The target is ribonuclease VapC from Actinomycetota.

Target sequence: MTTSGPTTFVDTNVLVYAHDKGQGERSDIAESILRSLWESDTGIVSTQVLQEFYAEVTKKLNPPMPPAEARDLVIQYGPWCTQDTDLQLLVSASRLHQDHQVSWRDALIIEAALRSGASTLLTEDLHHGRIFGTLTVRDPFRPAR

Starting minibinder sequence: SLEEAVETLRRFRERHPRQAEFLFGHFGVDLDDPDALSDERDRRGVEELARFMIRHYPKYAPDYVRRLERALA

The predicted pose of the binder on its target:
């Protein structure tokens, strides 16, 4: 069942945009990306991403997503969830936080992506093209210019 | 019929084995059991899984959703 293709770690805001139709073009872009990752079976998230996703969609969407629907979406993304926050992740992230001038939250996400073996981290919250070891940050919403 | 739904779910598993492993496990569905529809619990698991897919996968797996809709109609 293995795929030989590269895997992509998906940050919280990309998931949220896919389920927030009020975001227009960003929603369409996120949805298309998630569909492609689903078809190729190359998407990865962490429990931290799913925690943040649940909180965001139940509080900040207009109208807020009902908790039962948000739970079903967490289940839908369950096959992608290969990373959990454990002590080793915290320790590794603290070194990244110390050495690379990223926020604590971002350090945890980057380390989860690295530990997952992903080649790409999809997020709008870091500089596009930034490299952390074998991981390249991509902003899927980057304007053409 | 639920038999048609099981056939569709087997095709889905063949195409998307990682997603199927998680989803089928969550709904208690075991399609390798020759008695997969033998009791009410097994039938309910298959039906619940199919309805979950119909609700949440229209854009990601439209062909499977369409087949499941027909199977449960």
């Amino acid at each position: 069942m293995t795929t030989s293709g590269p895997t992509t770690f998906v940050d919280t805001n990309v998931l949220v945009y896919a389920h927030d139709k009020g975001q227009g073009e960003r929603s369409d872009i996120a949805e298309s990306i998630l569909r492609s990752l689903w078809e190729s079976d190359t998407g990865i998230v962490s429990t931290q991403v799913l925690q943040e996703f649940y909180a965001e969609v139940t509080k900040k969407l207009n109208p807020p997503m009902p908790p039962a629907e948000a739970r079903d979406l967490v289940i839908q993304y369950g096959p992608w969830c290969t990373q959990d926050t454990d002590l080793q992740l915290l320790v590794s992230a603290s070194r990244l936080h110390q050495d690379h001038q990223v926020s604590w939250r971002d350090a945890l996400i980057i380390e989860a992506a690295l530990r997952s073996g992903a080649s790409t981290l999809l997020t709008e919250d870091l500089h596009h093209g930034r490299i952390f070891g074998t991981l390249t940050v991509r902003d899927p919403f980057r304007p053409a210019r | 019929s639920l038999e048609e739904a099981v056939e569709t779910l087997r095709r889905f598993r063949e195409r998307h084995p990682r997603q199927a492993e998680f989803l089928f496990g969550h709904f208690g569905v075991d399609l390798d059991d020759p008695d997969a529809l033998s009791d009410e619990r097994d039938r309910r698991g298959v039906e619940e899984l199919a309805r979950f897919m119909i609700r949440h996968y229209p854009k990601y797996a439209p062909d499977y959703v369409r087949r499941l809709e027909r199977a449960l109609a």

All structures and binding effects described here are predicted by computation, and none has been measured in the laboratory.

## R55K

The binder mutation R55K leaves predicted affinity essentially unchanged. R55, in the binder's third helix, only grazes the acidic target residues E69 and D72. Lysine keeps the positive charge and a marginal contact with D72, so little is gained or lost. The starting design remains the parent, the best design so far and the one on which the next variant is built.

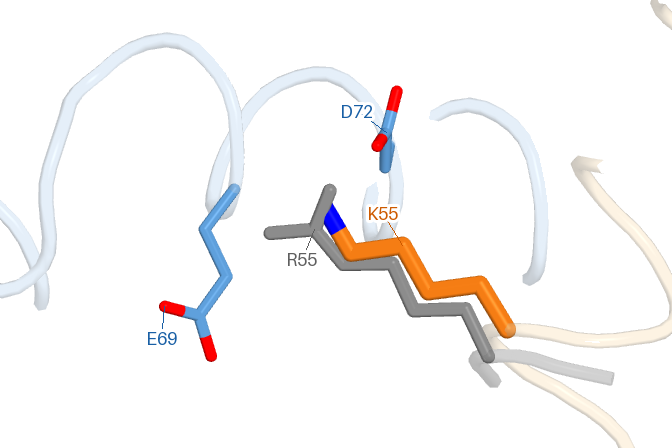
R55K beside target E69 and D72, with the old side chain in gray, the new one in orange and target residues in blue. Only one of the repeated predictions is pictured each time, with dashes for its possible hydrogen bonds; the text goes by what most predictions agree on, which may be fewer bonds.

## R55E

The calculation is indifferent to R55E as well. Glutamate puts a negative charge near target D72, which would ordinarily be repulsive. The lack of a penalty suggests that the side chain is exposed enough for water to screen it. The parent keeps R55.

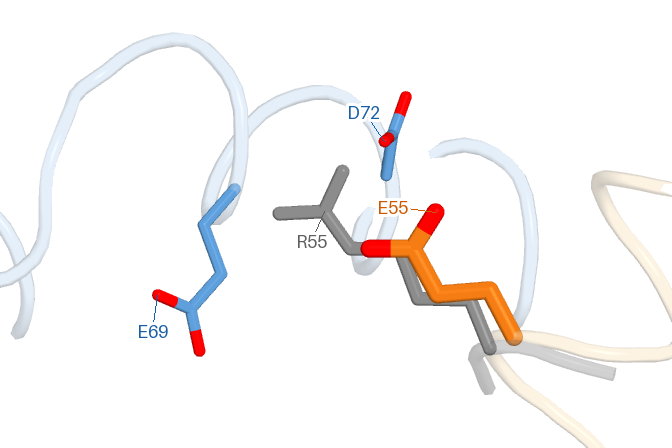
R55E with target E69 and D72.

## L23K

L23K is predicted to diminish binding and is not kept. L23, in the second helix, has only a glancing contact with target I75, yet the lysine variant cannot be placed on the target with confidence. A charged group may be unwelcome beside this nonpolar surface, or leucine may help hold the binder's own helices together.

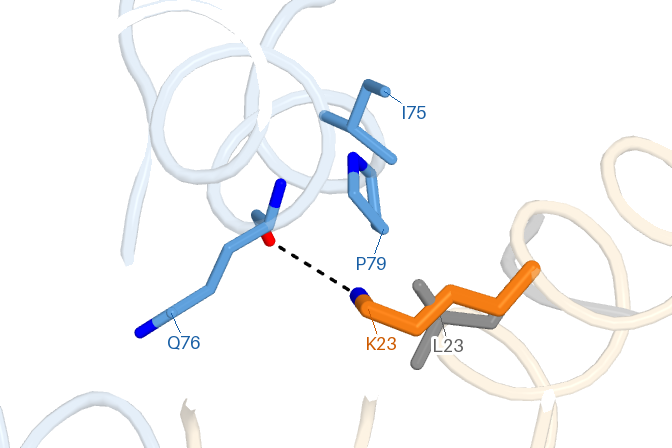
L23K with target I75, Q76 and P79.

## R55N

With R55N, predicted affinity stays about level. The shorter, neutral asparagine makes no consistent contact with the target, so arginine's faint contacts with target E69 and D72 appear dispensable. The parent is unchanged.

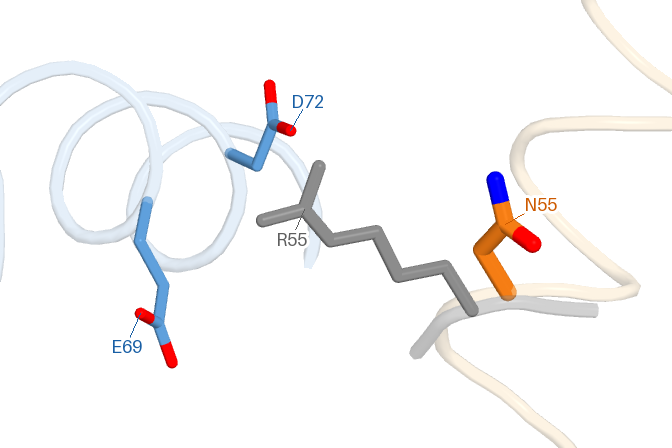
R55N with target E69 and D72.

## Q19E

Q19E is neither favored nor disfavored, and is not carried forward. Q19, in the second helix, lies against target W38 and P79. Glutamate has nearly the same shape, preserves those contacts and hydrogen-bonds to W38, while binder H56 gains a backbone hydrogen bond to target Q76. The added bonds bring no clear benefit, perhaps because partly burying a charge has its own cost.

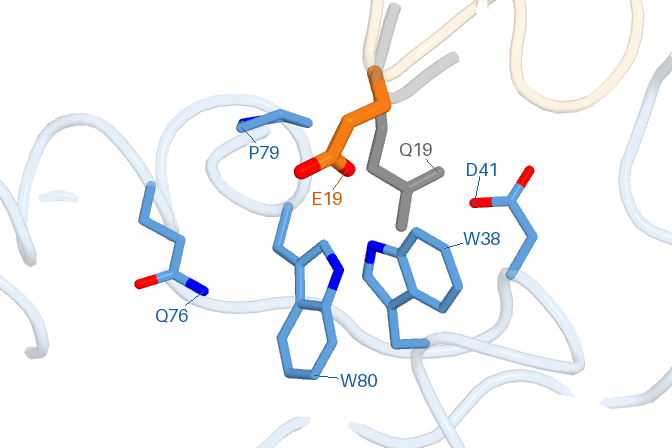
Q19E with target W38, D41, Q76, P79 and W80.

## L23A

Predicted affinity is lower with L23A, so leucine stays. Alanine adds no charge but removes most of the side chain, and again no reliable binding arrangement emerges. Charge alone therefore cannot account for both results at this position. Leucine's nonpolar bulk seems to matter more than its light touch on target I75 would imply.

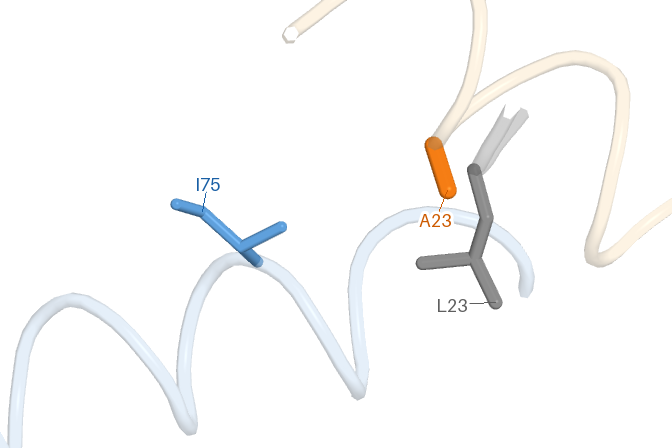
L23A with target I75.

## H16Q

H16Q is predicted to boost binding. H16, in the loop before the second helix, rests against target W38. Glutamine keeps that contact, reaches D41 and hydrogen-bonds to the backbone of E39. Nearby, binder R18 gains a backbone hydrogen bond to target D41, and binder Q19 meets D41 and hydrogen-bonds to target W80, although binder F22 loses contact with target I75. A flexible amide plausibly fits this polar edge better than a rigid ring. This variant becomes the parent.

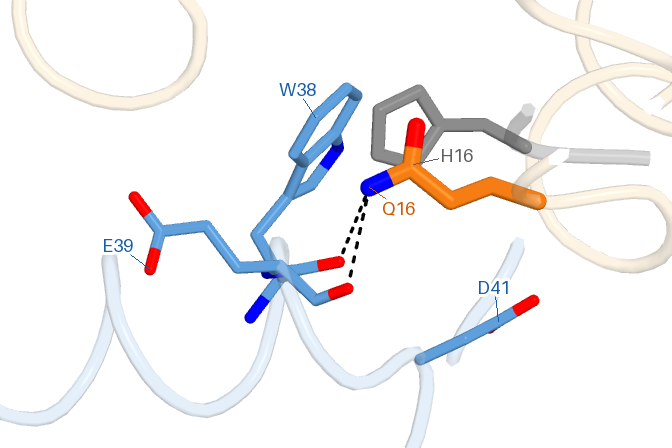
H16Q with target W38, E39 and D41.

## P17R/Q19I/Y60F

The calculation strongly disfavors P17R/Q19I/Y60F, and the parent stands. In the parent, P17 starts the second helix and just brushes target D41. Q19 hydrogen-bonds to target W80 and the W38 backbone, while Y60, in the loop after the third helix, covers target L34, R35, W38 and Y77 and hydrogen-bonds to Y77. The variant has no dependable placement on the target. It gives up a proline's rigidity, an amide and a hydroxyl together, so the loss cannot be assigned to any one mutation.

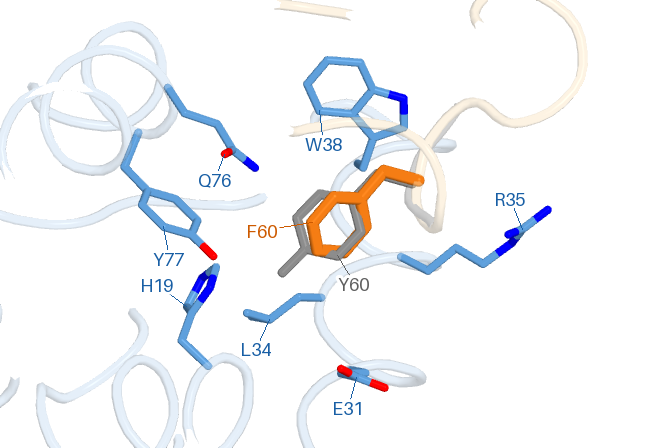
Y60F with target H19, E31, L34, R35, W38, Q76 and Y77.

## P62G

Predicted affinity is much lower with P62G, which is discarded. P62, at the start of the fourth helix, sits against target R35, whereas glycine makes no lasting contact. Binder F22 regains target I75, but binder Q16, R18 and Q19 lose hydrogen bonds to target E39, D41 and W80, respectively. Such scattered changes suggest that proline's rigid ring helps position the binder, a job that flexible glycine would do poorly.

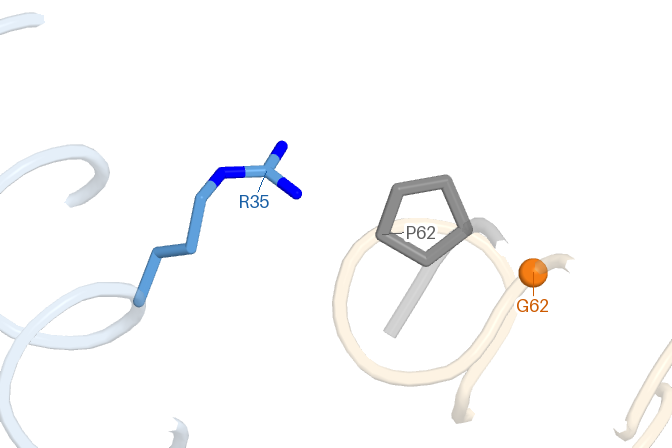
P62G with target R35.

## H56Q

H56Q is favored by the calculation and joins H16Q in the parent. H56, in the third helix, touches and hydrogen-bonds to target D72. Glutamine stays against D72 but bonds to target Q76 instead. Binder Q19 gains a hydrogen bond to target W38 while losing D41 and its bond to W80, and binder R18 loses its backbone bond to D41. Pairing with Q76 may suit this position better, since both amides can donate and accept, though the mixed changes leave the cause uncertain.

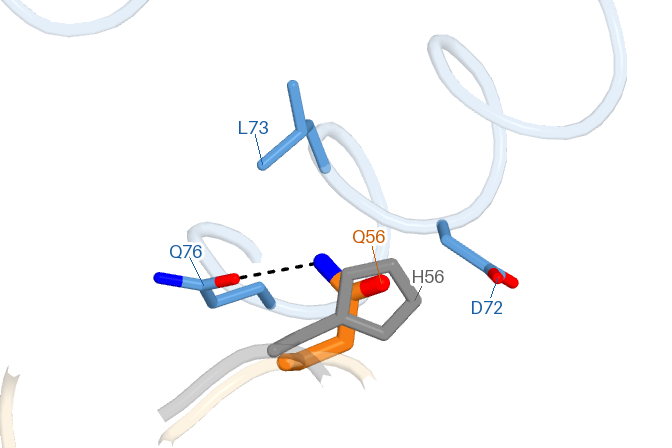
H56Q with target D72, L73 and Q76.

## F52H/Q56N/Y64E

F52H/Q56N/Y64E is predicted to diminish binding sharply and is set aside. F52, in the third helix, spans target D72, I75 and Q76, and the smaller, more polar histidine loses Q76. The shorter N56 hydrogen-bonds to D72 rather than Q76. In the fourth helix, E64 lacks the slight contact that Y64 has with target W38. Binder Y60 picks up Q76, while binder A61 loses W38. Poorer engagement of Q76 and W38 could explain the result, but the mutations cannot be judged separately.

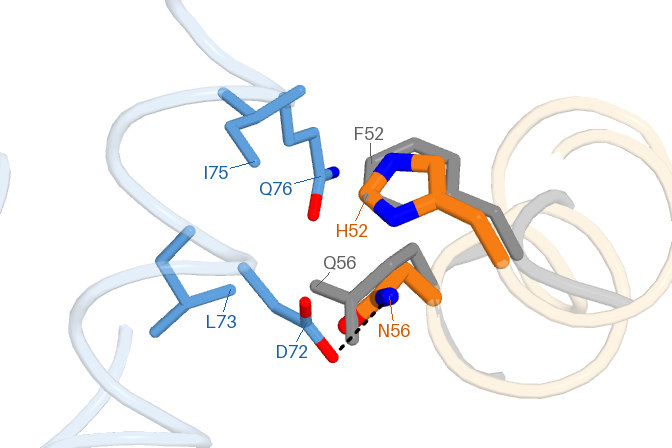
F52H and Q56N with target D72, L73, I75 and Q76.

## Q19L

Q19L makes predicted affinity far lower. Leucine still nestles against target W38 and P79, but its side chain cannot hydrogen-bond. Glutamine's bonds to W38 and its backbone disappear, as does the bond from binder Q16 to the target E39 backbone. Given that glutamate is tolerated here, the position appears to need a polar tip as well as a carbon chain. The parent retains Q19.

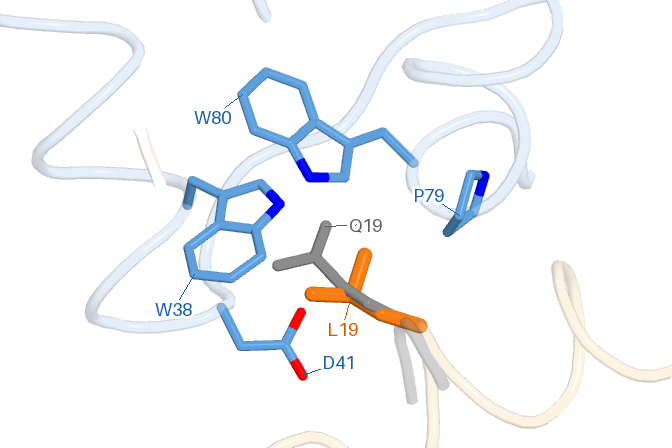
Q19L with target W38, D41, P79 and W80.

## F22E

F22E is heavily disfavored and goes no further. F22, in the second helix, lays its ring over target G78 and P79, and with glutamate the complex is no longer modelled with confidence. Glycine and proline offer a surface for a flat nonpolar group but nothing to balance a negative charge, which probably explains the loss.

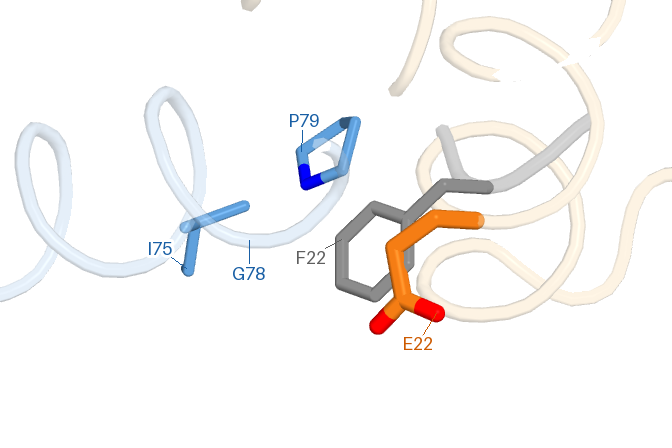
F22E with target I75, G78 and P79.

## R55Y

R55Y has no appreciable effect on predicted binding, so arginine remains. In this parent R55 forms a salt bridge with target D72, which tyrosine merely skims. Binder Q16, R18 and Q19 gain contacts with target D41, while Q16 and Q19 lose hydrogen bonds to target W38. Even the salt bridge seems expendable, consistent with the tolerance for lysine, glutamate and asparagine here.

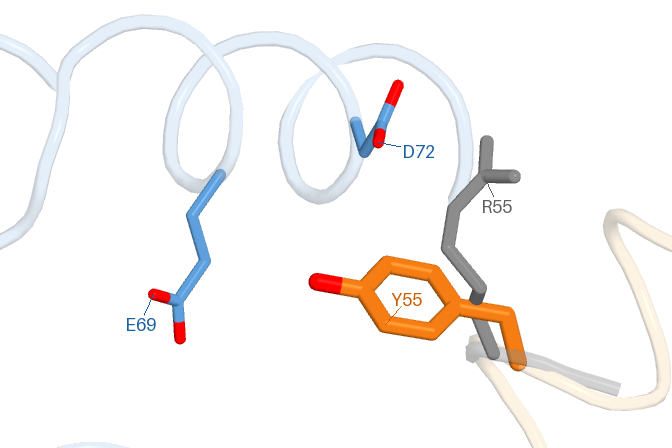
R55Y with target E69 and D72.

## Y60W

Predicted affinity is higher with Y60W. Y60 lies against target L34, R35 and W38 and hydrogen-bonds to Y77. Tryptophan keeps those nonpolar contacts, leans against Y77 and forms a hydrogen bond with target E31 instead. Its larger ring system probably fills this site more completely while still offering a polar NH group. The parent now carries H16Q/H56Q/Y60W.

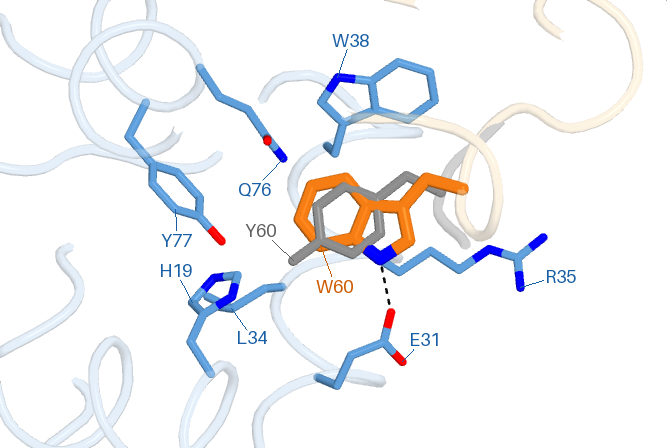
Y60W with target H19, E31, L34, R35, W38, Q76 and Y77.

## Y57I

Y57I is predicted to weaken binding greatly and is dropped. Y57, in the loop after the third helix, bridges target W38 and Q76. The shorter, branched isoleucine hardly reaches either. Being nonpolar is evidently not enough, and the length and flat face of tyrosine are likely what link these parts of the target.

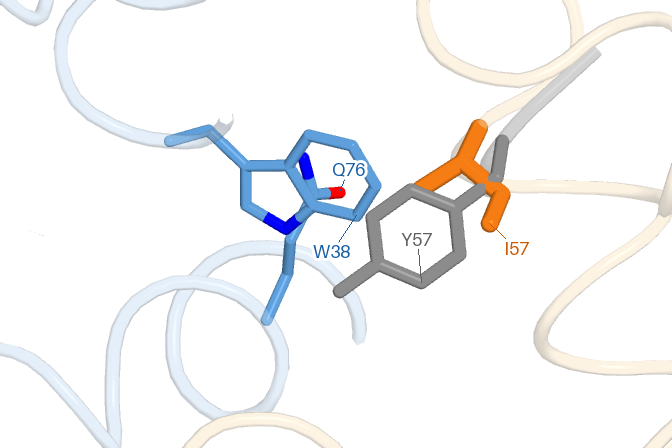
Y57I with target W38 and Q76.

## Q16K/H26R/A61H

The calculation favors Q16K/H26R/A61H, which becomes the parent. Q16 hydrogen-bonds to the target W38 backbone, whereas K16 bonds to the E39 backbone, forms a salt bridge with E39 and touches D41. In the second helix, R26 has less contact with target I75 than H26 does. The loop residue H61 meets target W38, as alanine does.

Binder R18 trades its salt bridge with target D41 for a backbone hydrogen bond, binder Q19 gains bonds to D41 while losing one to W38, and binder F52 loses target D72. Lysine beside an acidic patch is an attractive explanation for the gain, but no variant isolates it.

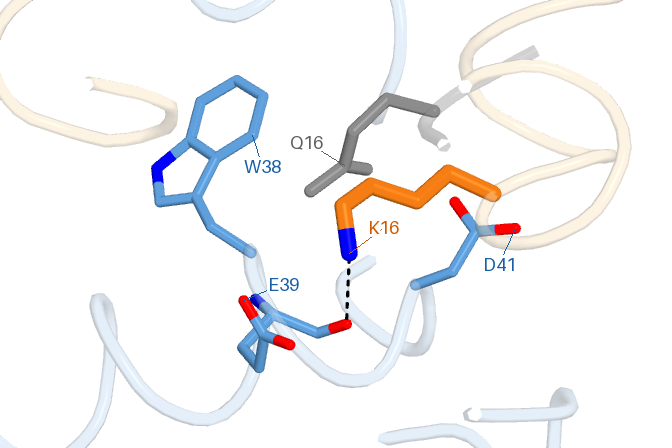
Q16K with target W38, E39 and D41.

## L23R

With L23R, predicted affinity is lower, and the parent keeps leucine. L23 now rests against target P79. Arginine preserves that contact and adds a hydrogen bond to the target I75 backbone, while binder R18 gains one to the target G43 backbone. These contacts do not explain the decline. Together with the lysine and alanine variants, it suggests a preference for a bulky, uncharged side chain, possibly for the sake of the binder's own fold.

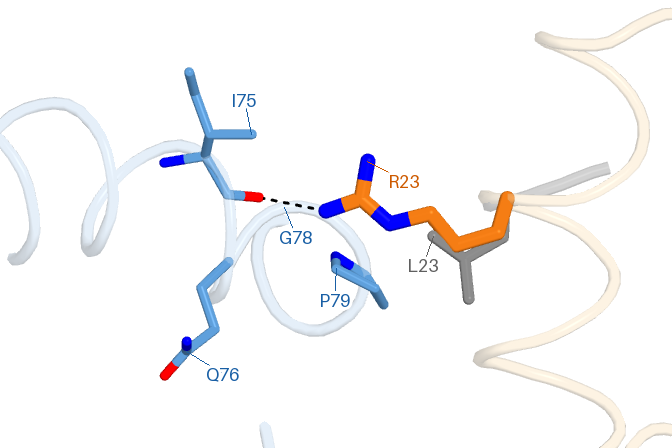
L23R with target I75, Q76, G78 and P79.

## What the predictions favor

The best design differs from the start by H16K/H26R/H56Q/Y60W/A61H. Its predicted binding is far better, and its interface is modelled with confidence.

Final sequence: SLEEAVETLRRFRERKPRQAEFLFGRFGVDLDDPDALSDERDRRGVEELARFMIRQYPKWHPDYVRRLERALA

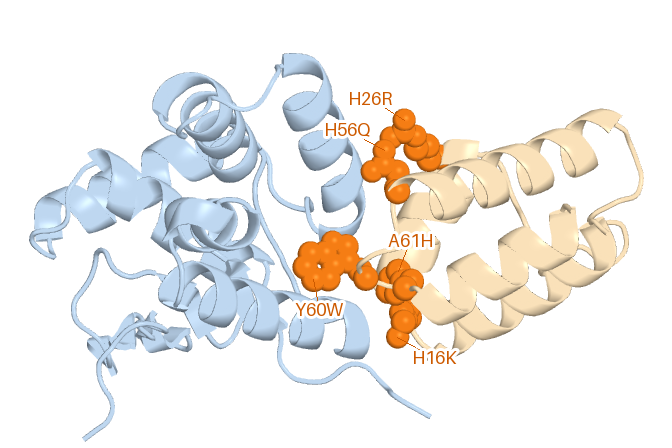
The whole final complex, with the target in pale blue, the binder in pale orange and side chains that differ from the start as orange spheres.

The interface centers on target W38, surrounded by binder Q19, Y57, W60 and H61. The predictions favor large aromatics here: tyrosine at 57 to span target W38 and Q76, and tryptophan at 60 to cover target E31, L34, R35 and W38. Over target G78 and P79, they favor nonpolar bulk from binder F22 and L23, with F52 alongside on target I75.

Polar side chains suit the neighboring sites. Binder position 19 appears to need a hydrogen-bonding tip, and glutamine at 56 pairs with target Q76. At 16, facing target E39 and D41, glutamine is favored over histidine, while lysine has support only in combination with R26 and H61. Binder K59 forms a salt bridge with target E31 but is untested, and position 55 accepts every replacement tried.

The changes to avoid are a charge at binder position 22 or 23, a small residue at 23, a purely nonpolar side chain at 19, a shorter aliphatic one at 57, and glycine in place of P62.